The target is barrier-to-autointegration factor-like protein, from Eutheria.

Target sequence: MDDMSPRLRAFLSEPIGEKDVAWVDGISRELAINLVTKGFNKAYVLLGQFLLMHKNEAEFQRWIICCCGATECEARQSSTCLKEWCSCFL

Starting nanobody sequence: EVQLVESGGGLVQPGGSLTLSCAASGSTYSIKVMAWYRQAPGKKRELVAGIKRGGVAEYADSVKGRFTISRDNAKNSVYLQMNSLRAEDTAVYYCAVQLYRSDLYPHWGQGTLVTVSS

Predicted starting complex, target first:
Amino acid sequence: MDDMSPRLRAFLSEPIGEKDVAWVDGISRELAINLVTKGFNKAYVLLGQFLLMHKNEAEFQRWIICCCGATECEARQSSTCLKEWCSCFL
Amino acid sequence: EVQLVESGGGLVQPGGSLTLSCAASGSTYSIKVMAWYRQAPGKKRELVAGIKRGGVAEYADSVKGRFTISRDNAKNSVYLQMNSLRAEDTAVYYCAVQLYRSDLYPHWGQGTLVTVSS
Repeated sequence: MDDMSPRLRAFLSEPIGEKDVAWVDGISRELAINLVTKGFNKAYVLLGQFLLMHKNEAEFQRWIICCCGATECEARQSSTCLKEWCSCFL
Repeated sequence: EVQLVESGGGLVQPGGSLTLSCAASGSTYSIKVMAWYRQAPGKKRELVAGIKRGGVAEYADSVKGRFTISRDNAKNSVYLQMNSLRAEDTAVYYCAVQLYRSDLYPHWGQGTLVTVSS
């Protein structure tokens, strides 16, 4: 529970900048391809979607599964990543 | 797993200035907010200022405009510049940190005494 993956650690260590969407924890290569196809090529674009959903993790998870093809694990990991980034930077 | 060491407290005249420092060590990659609290004799411990990893700071109303919080993420250190000090700022000042996935401040320093007196 308290252990942060190296990927999550890296994402939370600095501003979001112009990072590709694949930098977001939980985003596999396959999911990143799907996201890019739908216009979510940058981490900040995916963050924008999360913010539009009012930081609602359950709603974001349902959307990324149903509309983008994420697994449940990817959905949970990516929503946690974005939520914690907001706690650190916003 | 996180250790906090405060420094910079002391005796200062009203209107004077001090800078407090706090260095974190241990599992510091999980720190998201660093903060200063203070406790005057007979009073509850109160938040003075806090600063997120990204630099967003918040202040208690009583210190706005006089105190400035800053942090150095590379050194895992937080600083409190205290200007225009008043007698009511006399307190023990504590460094505290908020960790990943927690809204609580489970880690505190030992405190450093600031005395503002003629």

Every structure and binding effect here is predicted by computation, and none is measured in an experiment.

## Variant 1: Arg101His

We begin with Arg101His in the nanobody's CDR3, numbering sequentially along the chain, and the predicted effect is negative. Arginine rests against target Glu84 and hydrogen-bonds to it through its own backbone. With histidine there is no reliable placement on the target, so the starting design remains our template.

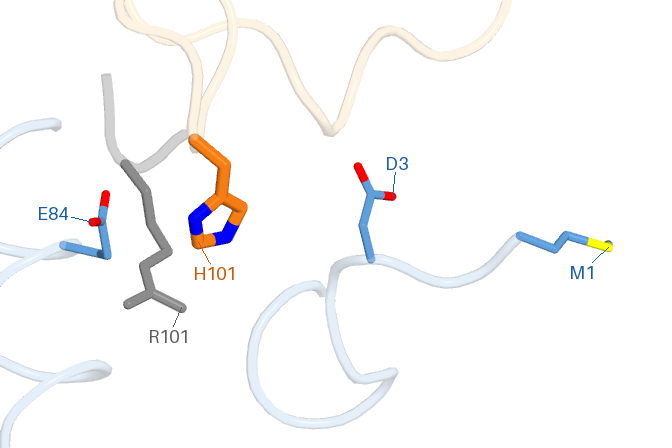
Arg101His, with the old side chain gray, the new one orange, and target Met1, Asp3 and Glu84 blue. In every panel, a dashed line is a polar contact in that particular model; the text follows the consensus of the predictions, so the two can differ.

## Variant 2: Tyr100Arg

Next door, Tyr100Arg is predicted to weaken binding. Tyrosine lies against target Met4, Leu8, Leu12 and Glu84, while the arginine variant's position is uncertain. A charged side chain probably suits this mostly hydrophobic patch less well than an aromatic ring.

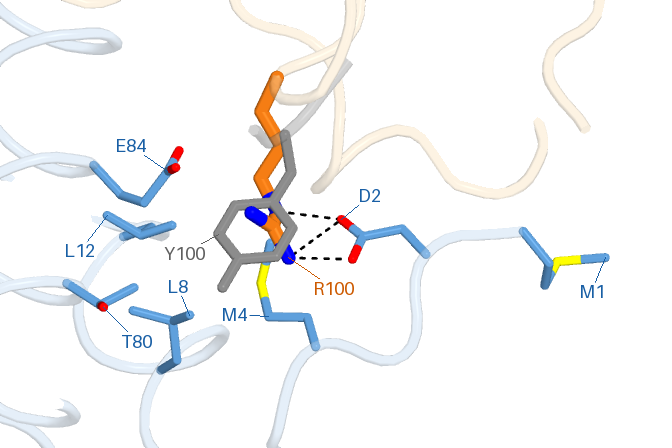
Tyr100Arg among target residues including Met4, Leu8, Leu12 and Glu84.

## Variant 3: Lys52Arg

In CDR2, Lys52Arg has a negative predicted effect. Lysine contacts Cys88 and Leu90 at the target's C-terminal end. Arginine keeps the charge but yields no dependable model of the complex, which suggests that charge alone is insufficient here.

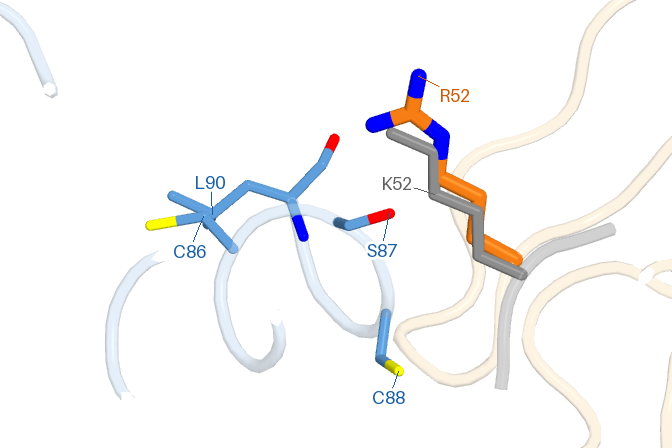
Lys52Arg beside target Cys86, Ser87, Cys88 and Leu90.

## Variant 4: Ser30Arg

Over in CDR1, Ser30Arg is predicted to strengthen binding greatly. Serine only grazes target Met4, and so does arginine, so these contacts don't explain the gain. A long, positive side chain may suit the target's acidic N-terminal end. Arg30 joins the template.

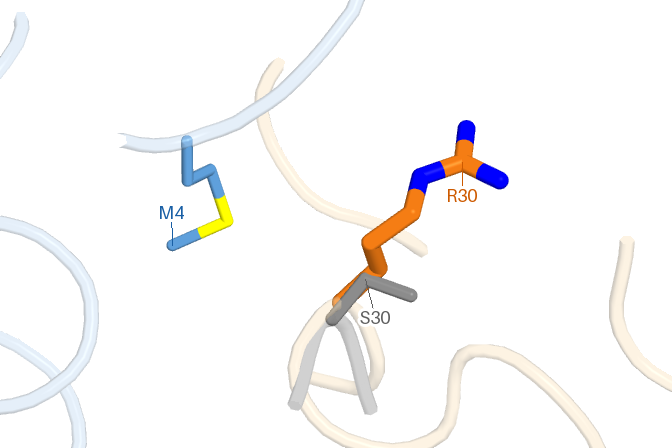
Ser30Arg next to target Met4.

## Variant 5: Val56Arg

For Val56Arg, in CDR2, the predicted effect is positive. Valine brushes target Phe89 and Leu90, and arginine brushes only Leu90. Elsewhere, binder Arg101 gains a salt bridge with target Asp3, so the benefit may be indirect. We carry Arg56 forward with Arg30.

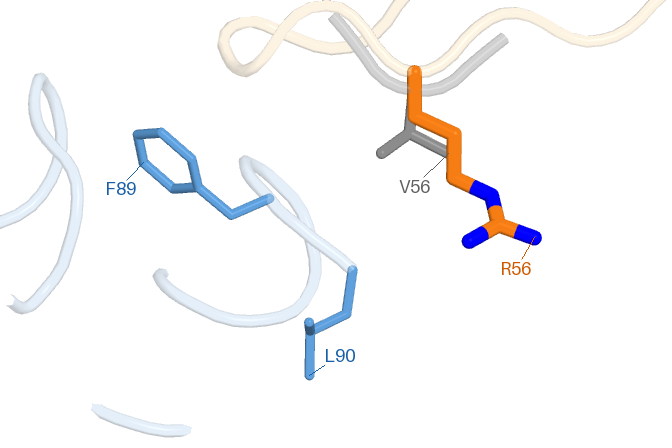
Val56Arg near target Phe89 and Leu90.

## Variant 6: Arg53Ile

Staying in CDR2, Arg53Ile is predicted to weaken binding. Arginine touches target Ser13 and Cys88, and its backbone hydrogen-bonds to that of Cys88. Isoleucine preserves the Cys88 interactions but trades Ser13 for Phe89. Arginine's reach or polarity may be worth more than that hydrophobic contact, and we keep it.

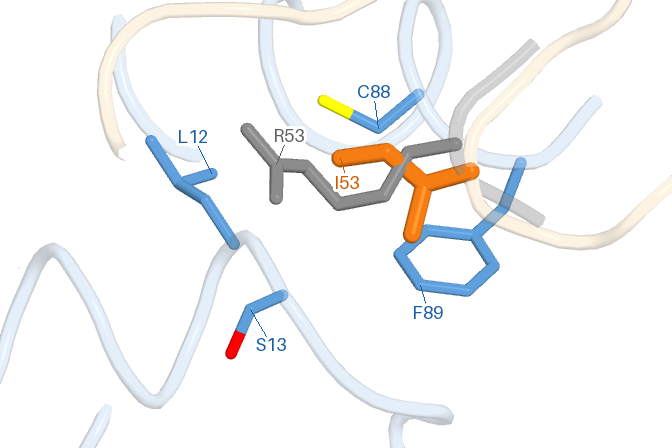
Arg53Ile with target Leu12, Ser13, Cys88 and Phe89.

## Variant 7: Lys32Arg

Back in CDR1, Lys32Arg has a strongly negative predicted effect. Both side chains form a salt bridge with target Glu84 and touch Ser87 and Cys88, but look at the neighbours. Binder Tyr29 leaves target Asp2 to hydrogen-bond with Asp3, and binder Arg30 loses the salt bridge it makes to Asp3 in the current template. The bulkier tip may unsettle the loop, and Lys32 stays.

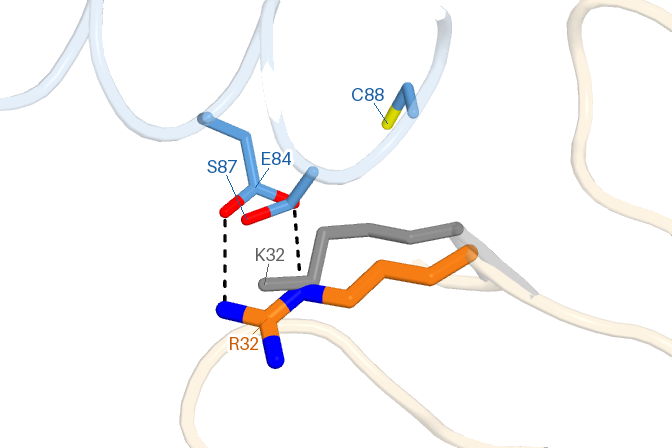
Lys32Arg facing target Glu84, Ser87 and Cys88.

## Variant 8: Lys52His

Lys52His is predicted to weaken binding sharply. The template's lysine now lies along target Ser87, Cys88 and Leu90 and hydrogen-bonds to the Leu90 backbone. Histidine leaves the binding geometry unresolved. Being shorter and mostly uncharged, it probably cannot do the same job.

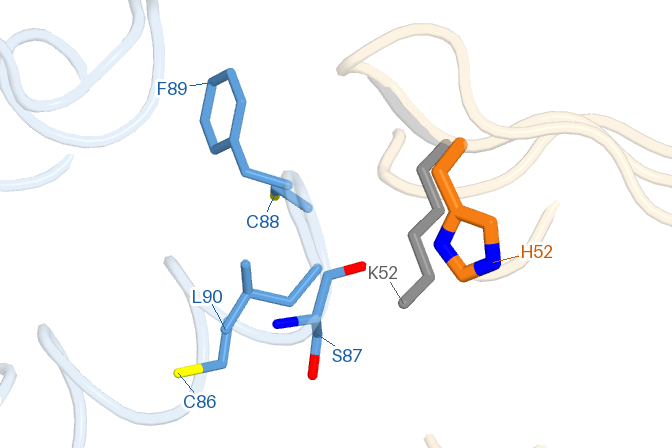
Lys52His alongside target Cys86 through Leu90.

## Variant 9: Lys52Gly

What about removing that side chain, with Lys52Gly? The predicted effect is strongly negative. Glycine has nothing to replace lysine's packing or its hydrogen bond to target Leu90, and no convincing complex emerges. Lys52 remains in the template.

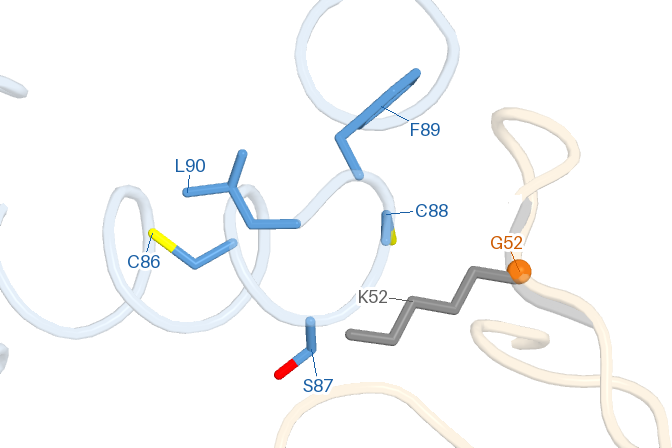
Lys52Gly laid onto the template's pose, with target Cys86 through Leu90.

## Variant 10: Arg53Val

With Arg53Val, the predicted effect is negative. Valine retains arginine's contacts with target Ser13 and Cys88, including the backbone hydrogen bond, and adds Phe89. The contacts don't account for this result, and losing Ser13 cannot explain both valine and isoleucine. Their missing charge or branched shape might. We keep Arg53.

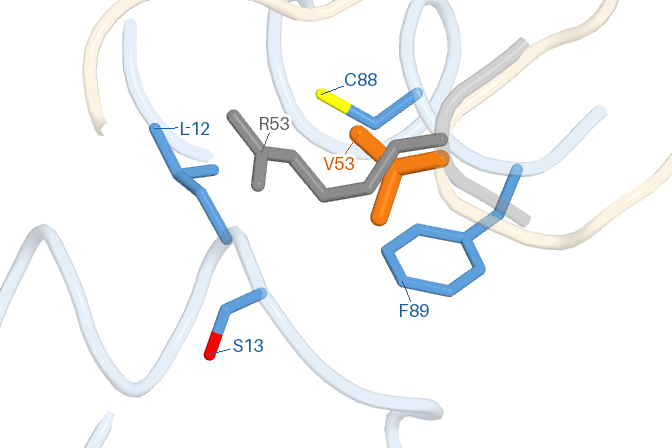
Arg53Val with target Leu12, Ser13, Cys88 and Phe89.

## Variant 11: Gln98Lys

In CDR3, Gln98Lys is predicted to strengthen binding. Neither residue makes lasting contact with the target, so we see no direct cause. An effect on loop shape or overall charge is possible. Lys98 enters the template alongside Arg30 and Arg56.

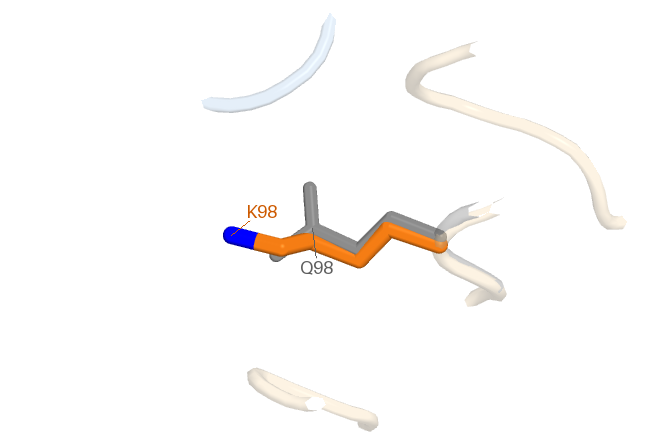
Gln98Lys, with no target residue close enough to be drawn.

## Variant 12: Ala57Thr

Ala57Thr, in CDR2, leaves predicted binding about the same. Neither alanine nor threonine consistently reaches the target. Binder Lys52 loses its contact with target Ser87, at no evident cost, and the template keeps alanine.

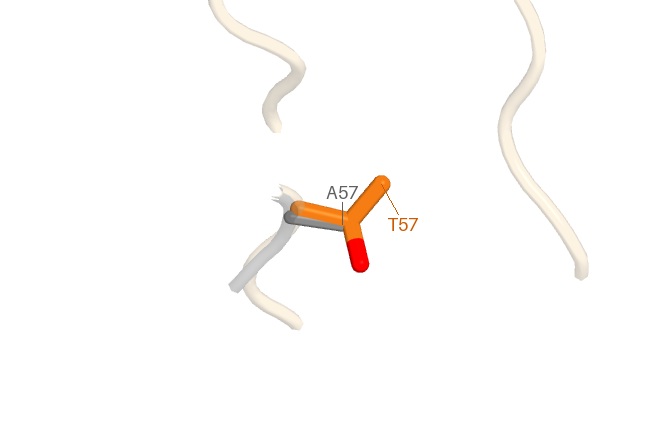
Ala57Thr, with no target residue near enough to show.

## Variant 13: Lys32Arg

We return to Lys32Arg, now with Lys98 present, and it is predicted to weaken binding greatly. Arginine still touches target Ser87 and Cys88, but exchanges lysine's Glu84 salt bridge for a hydrogen bond to Ser87. Binder Arg30, Arg53 and Tyr100 also lose packing against target Met4, Ser13 and Asp3, respectively. Since the Glu84 bridge survives in variant 7, disturbance of the surrounding interface is the likelier shared cause. Lysine stays.

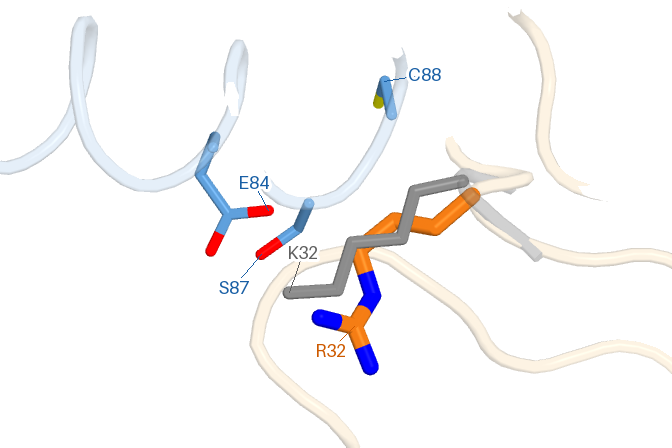
Lys32Arg in the Lys98 template, with target Glu84, Ser87 and Cys88.

## Variant 14: Tyr100Lys

The predicted effect of Tyr100Lys is strongly negative. Tyrosine here covers target Asp3, Met4, Leu8, Leu12 and Glu84, whereas the lysine variant cannot be placed with any certainty. Even with acidic residues nearby, a positive charge seems a poor substitute for the ring's broad surface.

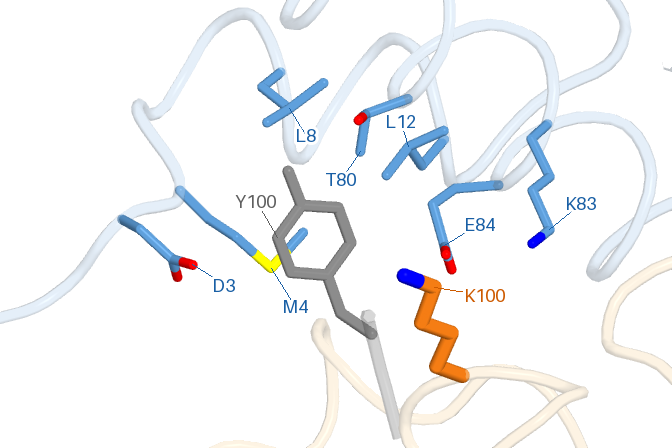
Tyr100Lys laid onto the template's pose, with target residues including Asp3, Met4, Leu8, Leu12 and Glu84.

## Variant 15: Arg56Val

Arg56Val restores the starting residue, and the predicted effect is roughly neutral. Arginine now hydrogen-bonds to the backbone of target Leu90, while valine only skims Phe89 and Leu90. That bond appears dispensable, and arginine's earlier advantage may depend on the surrounding sequence. The template retains Arg56.

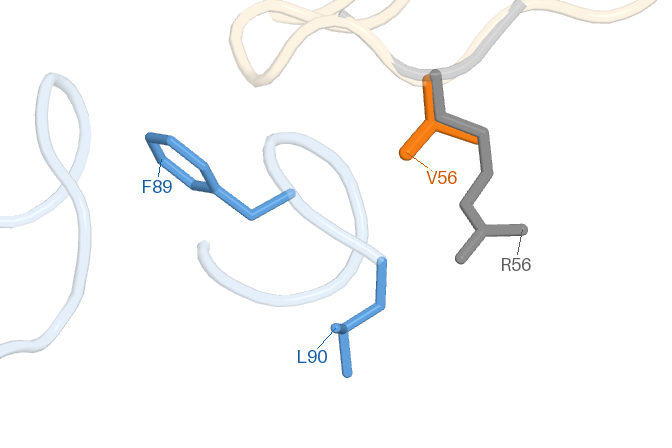
Arg56Val near target Phe89 and Leu90.

## Variant 16: Arg30Leu

Arg30Leu is predicted to weaken binding substantially. Like the template's arginine, leucine sits against target Met4, but it cannot make the salt bridge to Asp3. Binder Arg101 loses its own bridge to that aspartate too. This points to charge as the useful feature of Arg30, which we keep.

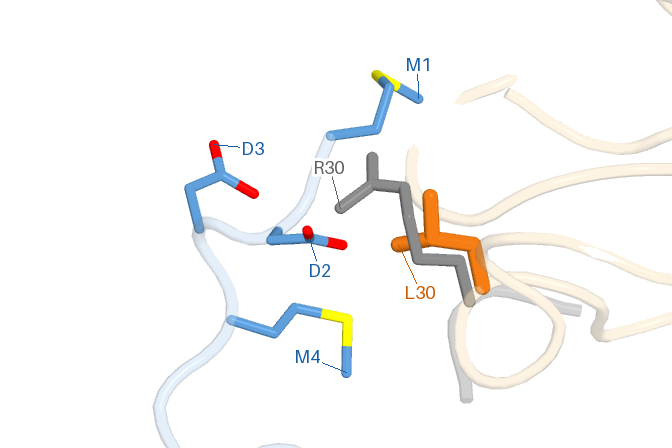
Arg30Leu beside target Met1, Asp2, Asp3 and Met4.

## Variant 17: Tyr29Asn

One position earlier, Tyr29Asn has a large negative predicted effect. Tyrosine hydrogen-bonds to target Asp2 and rests against Asp2, Met4 and Arg9, while asparagine keeps only Arg9. Other contacts go too, including the bridge from binder Arg101 to target Asp3. Asparagine is probably too small to span this surface, and tyrosine stays.

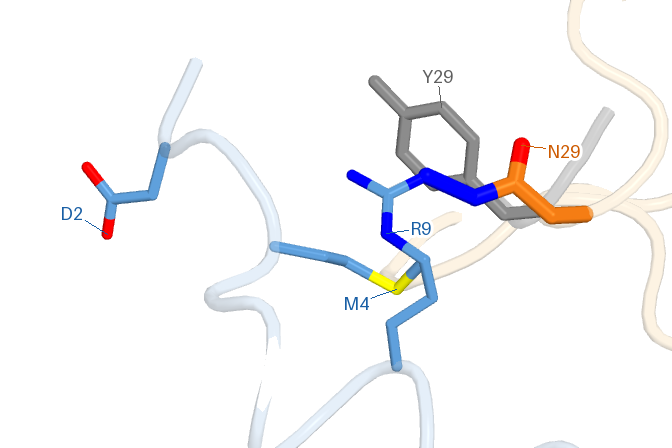
Tyr29Asn with target Asp2, Met4 and Arg9.

## Variant 18: Tyr100Asn

The same mutation in CDR3, Tyr100Asn, is predicted to weaken binding severely. Tyrosine covers target Met4, Leu8 and Leu12 along with Asp3 and Glu84, but asparagine gives no trustworthy bound arrangement. With arginine, lysine and asparagine all falling short, we can infer that this patch prefers a broad, largely nonpolar side chain.

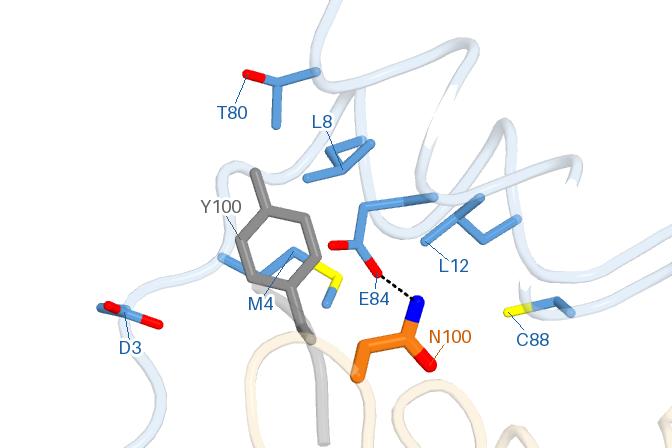
Tyr100Asn among target residues including Asp3, Met4, Leu8, Leu12 and Glu84.

## What this target wants

The best design overall is variant 11, which carries Ser30Arg, Val56Arg and Gln98Lys. It is predicted to bind far better than the start, and its interface is modelled with confidence.

Final sequence: EVQLVESGGGLVQPGGSLTLSCAASGSTYRIKVMAWYRQAPGKKRELVAGIKRGGRAEYADSVKGRFTISRDNAKNSVYLQMNSLRAEDTAVYYCAVKLYRSDLYPHWGQGTLVTVSS

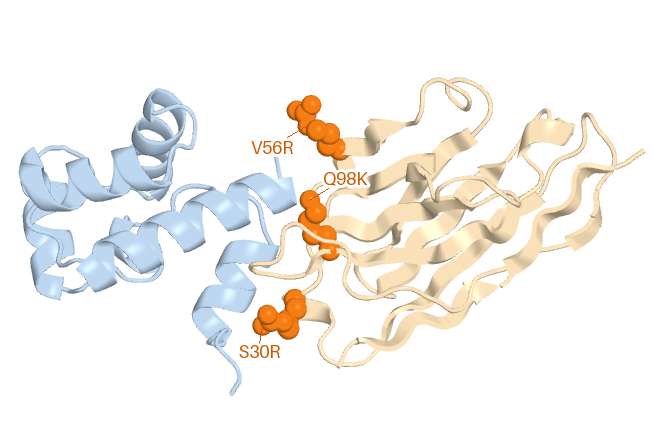
The whole final complex, with the target pale blue, the binder pale orange, and the side chains from Ser30Arg, Val56Arg and Gln98Lys as orange spheres.

Toward the target's N-terminal end, the predictions favor aromatic rings beside positive charges. Binder Tyr100 covers the hydrophobic patch of target Met4, Leu8 and Leu12, and binder Tyr29 spans target Asp2, Met4 and Arg9. Next to them, binder Arg30 and Arg101 both form salt bridges with target Asp3.

Toward the C-terminal end, they favor lysine specifically at binder position 32, paired with target Glu84, and at position 52, along target Ser87, Cys88 and Leu90. Binder Arg53 and Gly54 make backbone hydrogen bonds with target Cys88, and Arg53 also reaches the backbone of target Leu12. Binder Lys98 helps predicted binding without a stable contact, while position 56 accepts arginine or valine in this design.

The predictions argue against replacing binder Tyr100 with a positive or small polar side chain, shrinking Tyr29 or Lys52, giving up arginine at 30 or 101, and putting a branched hydrophobic residue at 53. They also disfavor arginine at 32 and 52, where the shape of the side chain seems to matter even when its charge is preserved.